# Nanobody design against a Bacillus KTSC domain-containing protein

The target is a KTSC domain-containing protein from Bacillus.

Target sequence: MAHRCSHPYRIYSRKVEWNVQKVIETEYHLHLYDDRVVAEDREFRLADIYDVSYREQSSFGFLYLHTNHGLYPYKVYISPEDFIRQYRIAAGKAY

Starting nanobody, numbered sequentially rather than by an antibody scheme: QVQLQESGGGLVQAGGSLKLSCTASGLTGDIHWMGWFRQIARKKREFVASIIEDGSDINYLDSVKGRFIISRDDAKNTLYLQMNSLKPEDTAVYYCAALVFLDPYDPSDYEFYWGQGTQVTVSS

Modelled complex:
């Protein structure tokens, strides 16, 4: 089934190669479906998400999935306004 | 070994008040987010209230908005939930949760912690 939309996020990692420490950010996508949000390492049923919100920092922001299992922050460099709007439509929430 | 300890639960009459506390110990990083959840008998655990950092973003379950007040004392690493105008429907085990960033430069490096829960019983 095709997803409704996607939004890029990044995961920071440190890698040591040949006595040199490197900082690497890898880009992944959150995929919104009618019934779930899919990240690289896990899925969230929409029924278990009670809100999706965004907090802007100076050079990046946090996209938060607020779930019955806790808060899941995602580092984003592009405002997730469209993703959040699509989430609200899929979840049947008021604007 | 981060630990969250809830306290302040008990039995109260409908219309009454209770104040829950949750103290974090053994921290190895910054507490980014704390929240209260509740487990009503035979129902899914549900979100009650949360706070990001020292109050920059506060959220409430609609049914408790205006009755419950979340707050945090950063100096004591303690989360509070002031519960006013309690109803029998608020009867549940209340759990504290925290998201702790393990690396101050990498918000993807975090851990979740849950408390053991404290019982709140509201009699009609």
């Amino acid at each position: 089934m095709a997803h409704r939309c996607s939004h890029p996020y990044r995961i920071y990692s440190r890698k040591v190669e040949w006595n040199v420490q490197k900082v690497i950010e890898t880009e992944y996508h959150l995929h919104l479906y009618d019934d779930r949000v899919v990240a690289e390492d896990r899925e969230f049923r929409l029924a278990d998400i009670y809100d999706v919100s965004y907090r802007e920092q100076s050079s990046f922001g946090f996209l938060y999935l607020h779930t019955n299992h806790g808060l899941y922050p995602y580092k984003v460099y592009i405002s997730p306004e469209d993703f959040i709007r699509q989430y609200r439509i899929a979840a049947g929430k008021a604007y | 070994q981060v630990q969250l300890q809830e306290s302040g639960g008990g039995l109260v009459q409908a219309g009454g008040s209770l104040k829950l506390s949750c103290t974090a110990s053994g921290l190895t990083g910054d507490i980014h987010w704390m929240g209260w959840f509740r487990q009503i008998a035979r129902k899914k655990r549900e979100f009650v209230a949360s706070i990001i950092e020292d109050g920059s973003d506060i959220n409430y379950l609609d049914s408790v908005k205006g009755r419950f007040i979340i707050s945090r004392d950063d100096a004591k690493n303690t989360l509070y939930l002031q519960m006013n105008s309690l109803k029998p429907e608020d009867t549940a085990v209340y759990y504290c949760a925290a998201l702790v960033f393990l690396d101050p430069y990498d918000p993807s490096d975090y851990e979740f912690y849950w408390g053991q829960g404290t019982q709140v019983t509201v009699s009609s």

All structures and outcomes here come from computer predictions of the complex and its interface, not from measurements.

## Step 1: D103E

Binder D103, in CDR3, forms a salt bridge with target R14. What happens when it lengthens to glutamate?

Result: Predicted binding is about the same, so the starting design remains the incumbent, the design that each step builds on and is compared with. E103 keeps the charge but has no steady contact with the target, which suggests that this salt bridge contributes little.

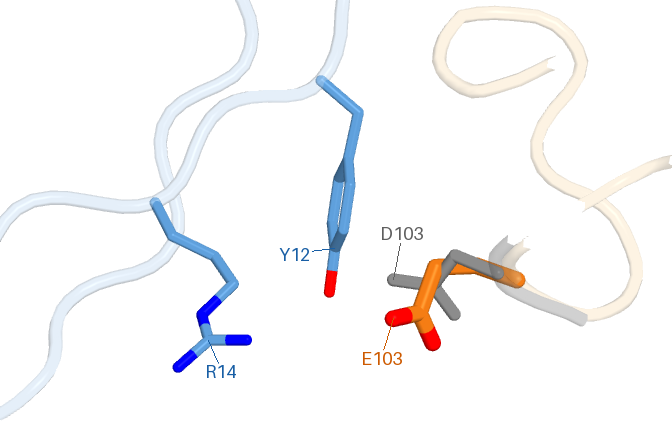
D103E near target Y12 and R14, with the old side chain gray, the new one orange and target residues blue. In every panel, a dashed line is a polar contact in that particular model; the description keeps to bonds found in a majority of the models.

## Step 2: Y110V

The ring of binder Y110, in CDR3, rests against target P73. How does valine fare there?

Result: Predicted binding is weaker, and the change is dropped. V110 only grazes P73, while binder L99 and F112 lose their packing with target L71 and Y72, respectively. Valine is probably too short to fill the space the ring occupies.

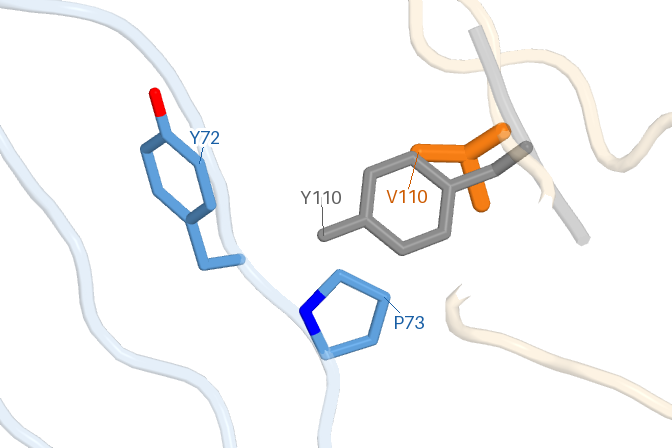
Y110V beside target Y72 and P73.

## Step 3: W33F, D57S, L99I and F112S

Binder W33 lies against target L71, L99 against target L71 and P73, and F112 along target G70, L71 and Y72. Binder D57 just brushes target S53. What follows from changing all four?

Result: The variant is far weaker in predicted binding and is set aside. It cannot be placed reliably on the target, so its contacts are unknown. Disturbing several side chains around target L71 at once may be responsible, but no single change can be blamed.

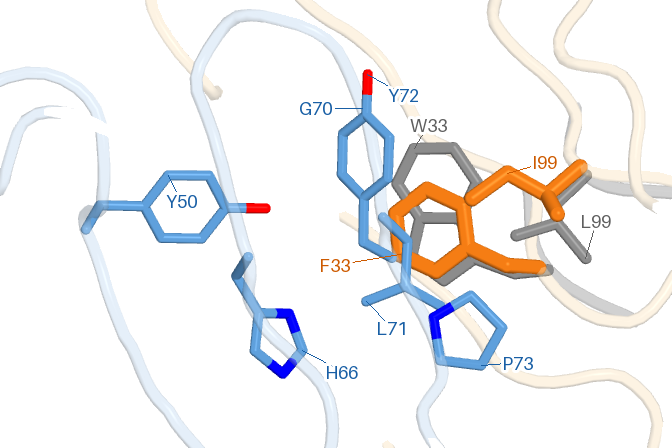
W33F and L99I, laid onto the earlier design's pose, with target Y50, H66 and G70 through P73.

## Step 4: D106G

Binder D106, in CDR3, leans on target Y12. What does removing its side chain do?

Result: Predicted binding hardly moves, and the incumbent stays. G106 makes no lasting contact and some packing elsewhere is lost, but binder D103 now meets Y12 and hydrogen bonds to it, which may compensate.

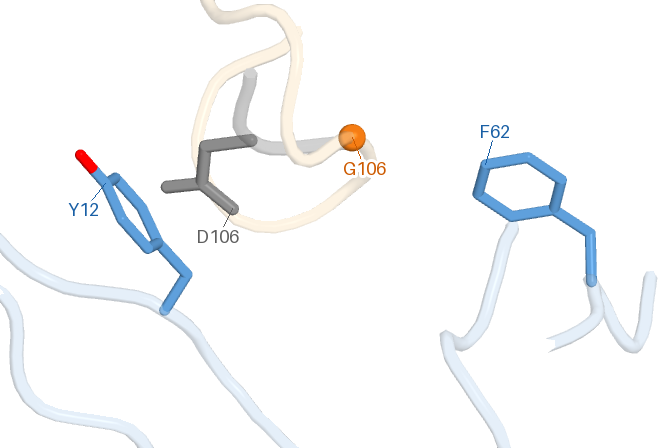
D106G with target Y12 and F62.

## Step 5: W33F

Binder W33, in CDR1, sits against target L71. What is the effect of phenylalanine as the only change?

Result: It gives weaker predicted binding, so tryptophan stays. F33 still contacts L71, but binder F37 loses its packing with target N68, and binder F112 with target Y72. The larger indole ring may help seat the surrounding surface of the nanobody.

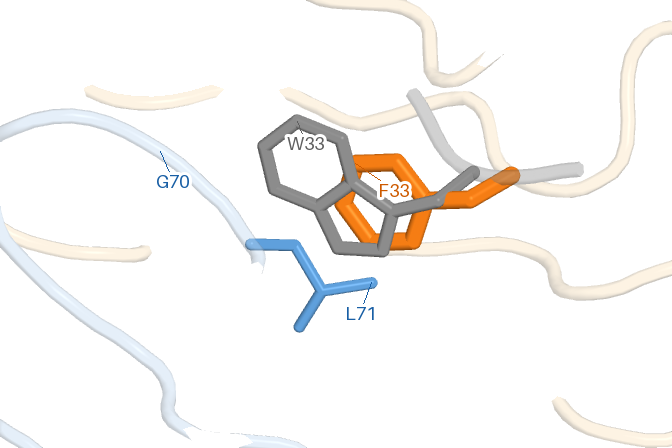
W33F next to target G70 and L71.

## Step 6: N59Y

Binder N59, in CDR2, makes only glancing contact with target D51 and H66. What does tyrosine do in its place?

Result: Predicted binding is stronger, and N59Y joins the incumbent. Y59 packs against H66 and hydrogen bonds to target S53, while binder D57 gains a salt bridge with target R55. Tyrosine probably spans a gap that asparagine cannot, offering both a flat ring and a polar tip.

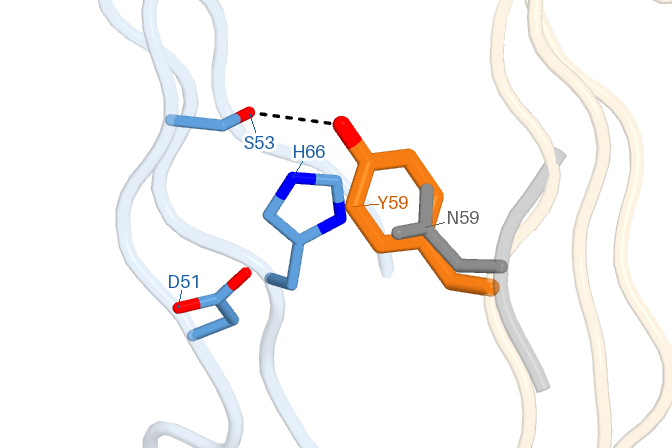
N59Y among target D51, S53 and H66.

## Step 7: I52T, F101L, D106T and Y110F

Binder I52, in CDR2, contacts target Y64. In CDR3, F101, D106 and Y110 contact target F62, Y12 and P73, respectively. How does the design respond when all four change?

Result: Predicted binding is much weaker, and none of the changes is kept. T52 lies against target R55 instead of Y64, and L101 has no steady partner. T106 still meets Y12, and F110 touches F62 and P73. Lost hydrophobic packing at binder positions 52 and 101 is a plausible cause, though neither is tested alone and other contacts also go, including a hydrogen bond from the binder's F47 backbone to target N68.

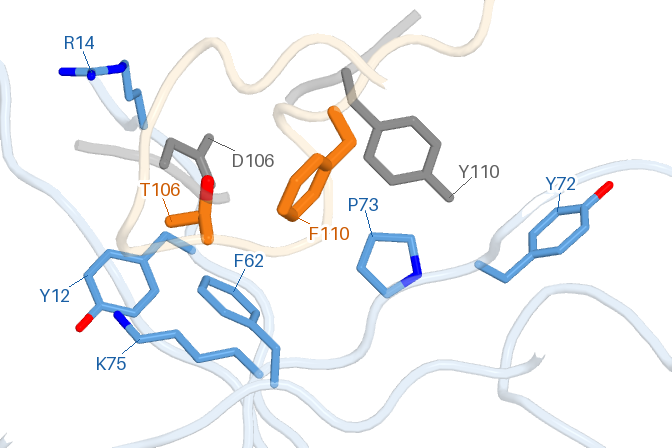
Y110F and D106T with target Y12, R14, F62, Y72, P73 and K75.

## Step 8: F112Q

In the incumbent, F112 of CDR3 covers target H69 and G70. What comes of exchanging its ring for glutamine?

Result: The exchange makes predicted binding stronger, so the incumbent now carries N59Y and F112Q. Q112 stays against G70 and adds hydrogen bonds to the backbone of target L71 and to target Y72. This strand appears to offer polar groups that an amide can pair with and a phenyl ring cannot.

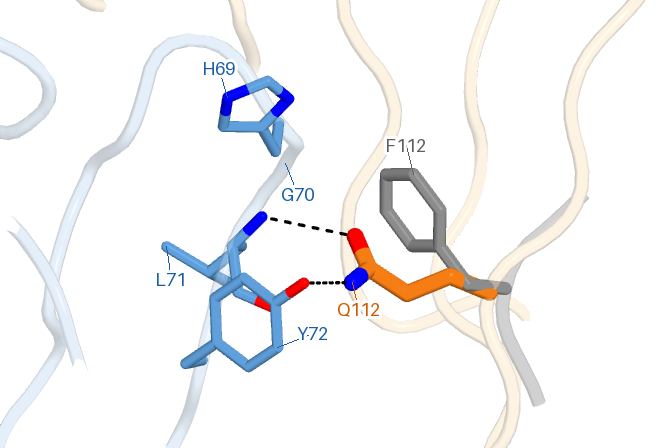
F112Q along target H69, G70, L71 and Y72.

## Step 9: S56A, L99I, Y105L and Y110R

Binder S56 hydrogen bonds to target R55, and binder L99 rests on target L71 and P73. Binder Y105 grazes target Y12, and binder Y110 contacts P73. What do these four changes do together?

Result: They leave predicted binding weaker, and the incumbent stands. A56 loses the hydrogen bond, and I99 keeps only L71. L105 packs against Y12 and makes a backbone hydrogen bond to target K75, while R110 meets target Y72 and hydrogen bonds to the L71 backbone. Both positions 99 and 110 give up P73, which may outweigh the new contacts.

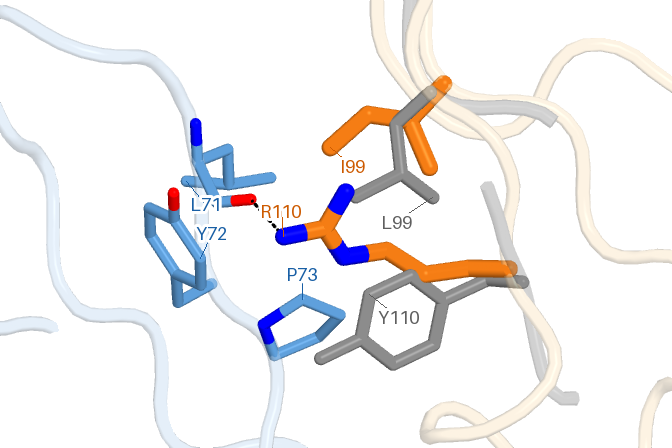
Y110R and L99I around target L71, Y72 and P73.

## Step 10: Y105D

Binder Y105, in CDR3, only skims target Y12. Does it matter if it becomes aspartate?

Result: Predicted binding is essentially unchanged, and the incumbent keeps tyrosine. D105 skims Y12 just as lightly, so this position seems peripheral.

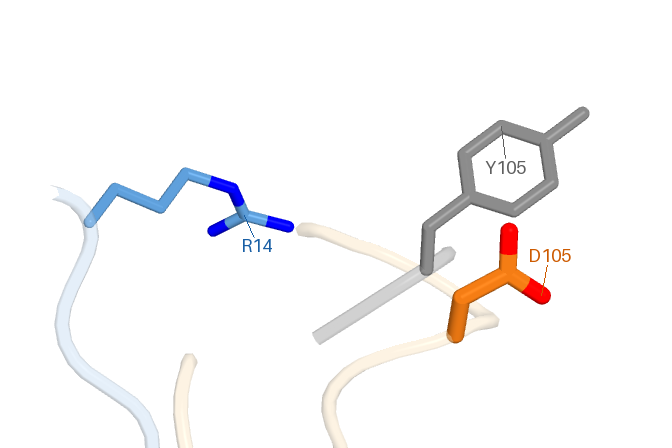
Y105D shown with target R14.

## Step 11: W33Q, E53I, D57I and Y105N

Binder W33 covers target G70 and L71, and binder E53 forms a salt bridge with target R55. Binder D57 and Y105 lightly touch target R55 and Y12, respectively. What happens when all four are replaced?

Result: Predicted binding is far weaker, and the variant is discarded. No dependable arrangement of the complex emerges, so contacts cannot explain the loss. W33Q is a reasonable suspect, since even phenylalanine is unfavorable there, but this step does not isolate it.

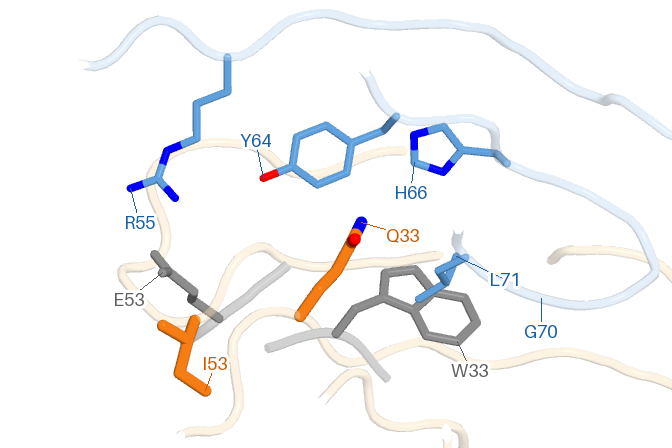
W33Q and E53I with target R55, Y64, H66, G70 and L71.

## Step 12: D103W

Binder D103 pairs with the positive charge of target R14. What if a bulky, neutral tryptophan takes its place?

Result: There is little difference in predicted binding, and D103 stays. W103 finds no steady partner on the target. As with D103E, the salt bridge appears dispensable, perhaps because water competes well for these charges.

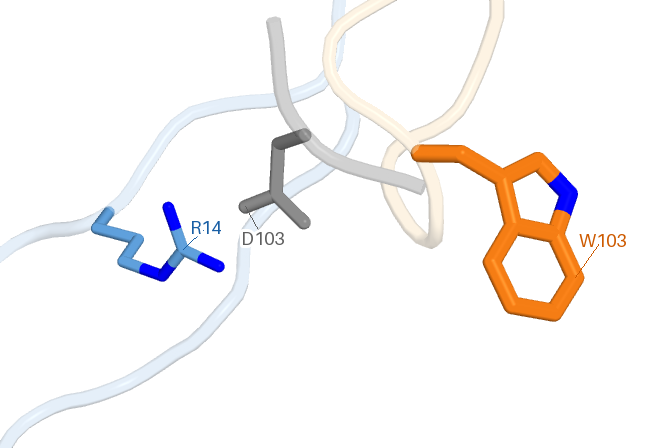
D103W near target R14.

## Step 13: D57E

In the incumbent, D57 of CDR2 scarcely reaches target R55. How does the longer glutamate compare?

Result: Predicted binding stays level, and the change is not adopted. E57 also makes only marginal contact with R55, so extra length alone does not seem to secure a charge pair.

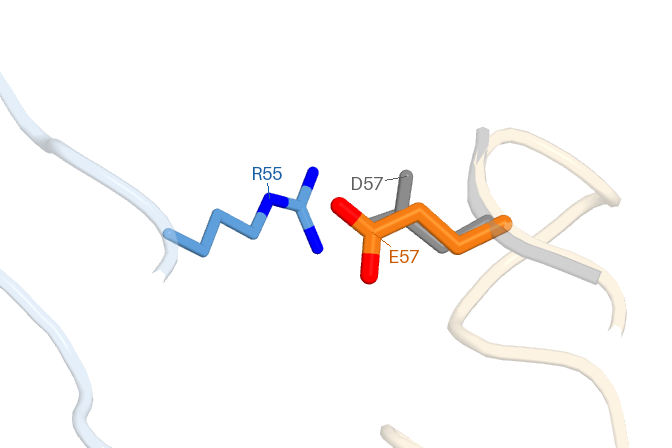
D57E beside target R55.

## Step 14: W33S, E53I, D106F and Q112I

Binder W33 lies over target G70 and L71, binder E53 pairs with target R55, and binder D106 touches target Y12. Binder Q112 contacts G70 and hydrogen bonds to the L71 backbone and target Y72. Where do these four changes lead?

Result: Predicted binding comes out weaker, so the incumbent is retained. S33 and F106 merely brush L71 and Y12, respectively, and I53 has no steady contact. I112 packs against Y72, but its side chain cannot hydrogen bond. The losses at binder positions 33 and 112 fit the earlier single changes, although their shares cannot be separated.

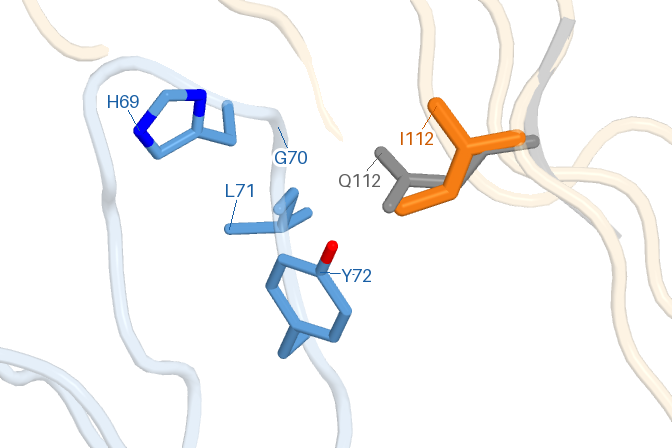
Q112I with target H69, G70, L71 and Y72.

## Step 15: D106E

Binder D106 sits against target Y12. What does lengthening it to glutamate do?

Result: Predicted binding is much as before, and aspartate remains. E106 still contacts Y12, while binder S108 loses its packing with target I11. With glycine also tolerated, the side chain at 106 seems to matter little.

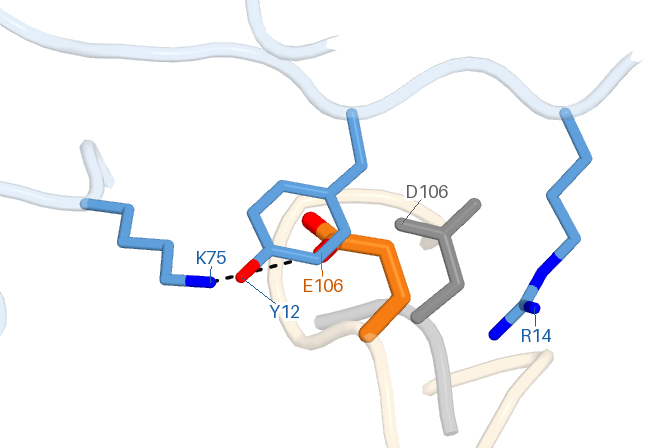
D106E among target Y12, R14 and K75.

## Step 16: E53I, D57I, Y105D and Y110W

Binder E53 forms a salt bridge with target R55, which binder D57 only grazes. Binder Y105 brushes target Y12, and binder Y110 rests on target P73. How does this combination fare?

Result: Predicted binding is stronger, and all four changes enter the incumbent. W110 spans target Y72 and P73, and I57 packs against R55. I53 has no steady contact, and D105 still only brushes Y12. Binder D54 gains packing and a backbone hydrogen bond with R55.

The broader ring at 110 and the new packing around R55, whose side chain has a nonpolar stretch, may outweigh the lost salt bridge. No one change can be credited, and Y105D alone makes little difference in step 10.

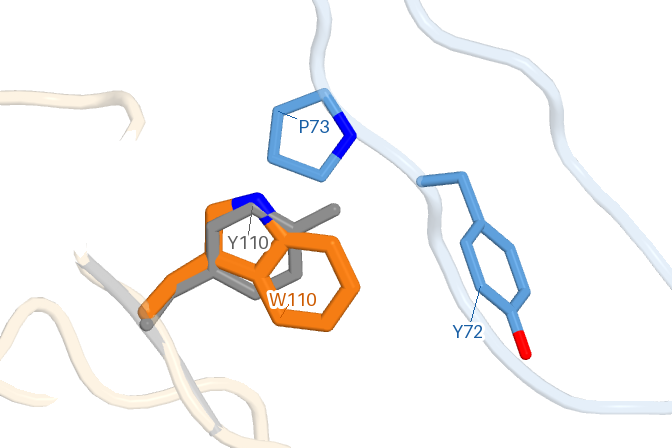
Y110W beside target Y72 and P73.

## Step 17: L99F

Binder L99, in CDR3, fits against target L71 and P73. What happens with the larger phenylalanine?

Result: Predicted binding becomes far weaker, and leucine stays. F99 touches the same residues, and binder Q112 gains a hydrogen bond to the backbone of target H69. In CDR2, however, I52 loses its packing with target Y64, and target R55 loses both I57's packing and D54's backbone hydrogen bond. The bulkier ring may shift the nanobody enough to loosen that loop.

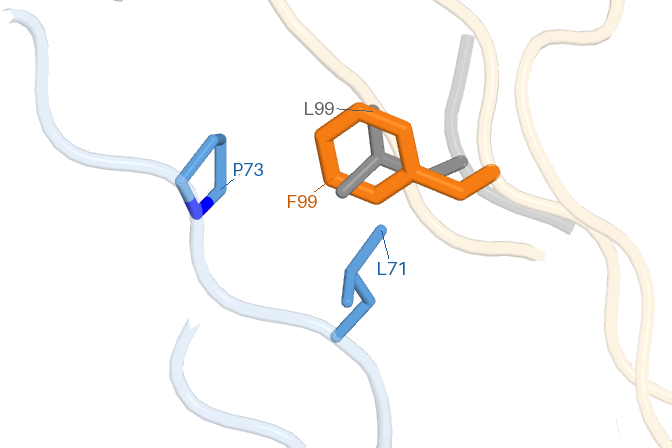
L99F against target L71 and P73.

## The final design

The best design comes from step 16 and carries E53I, D57I, N59Y, Y105D, Y110W and F112Q. Its predicted binding is far stronger than that of the starting nanobody, and its interface is modelled with confidence.

Final sequence: QVQLQESGGGLVQAGGSLKLSCTASGLTGDIHWMGWFRQIARKKREFVASIIIDGSIIYYLDSVKGRFIISRDDAKNTLYLQMNSLKPEDTAVYYCAALVFLDPDDPSDWEQYWGQGTQVTVSS

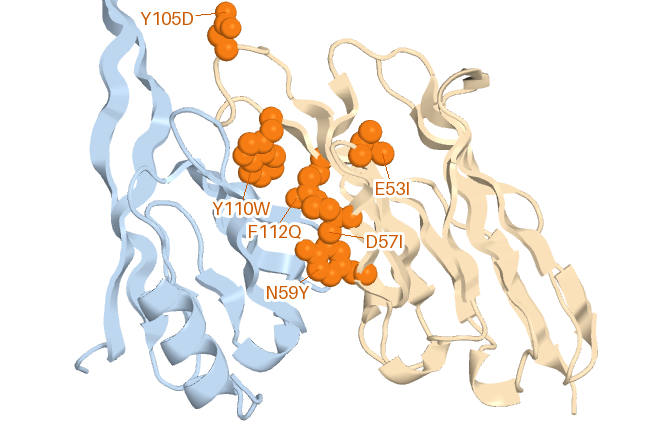
The final complex, with the target pale blue, the binder pale orange and side chains that differ from the start as orange spheres.

## What does this target want from a binder?

The predictions favor a close fit around target G70 through P73. On the binder, that means tryptophan at 33, leucine at 99, a large aromatic ring at 110, and a glutamine at 112 that can hydrogen bond to the target's backbone. In CDR2, they favor tyrosine at 59, reaching target H66.

With less certainty, since the evidence comes from combined changes, they favor hydrophobic binder residues at 52, 57 and 101, facing target Y64, R55 and F62, respectively. Other contacts are present but untested, including binder H32 with target Y64 and the binder's framework residues F37, R45, F47 and W114 around the target's N68 to G70 loop.

The predictions argue against shrinking binder positions 33 or 110, putting phenylalanine at 99, or giving up packing on target P73. They are largely indifferent to the single changes tried at binder positions 103, 105 and 106, near target Y12 and R14, even when a salt bridge is lost.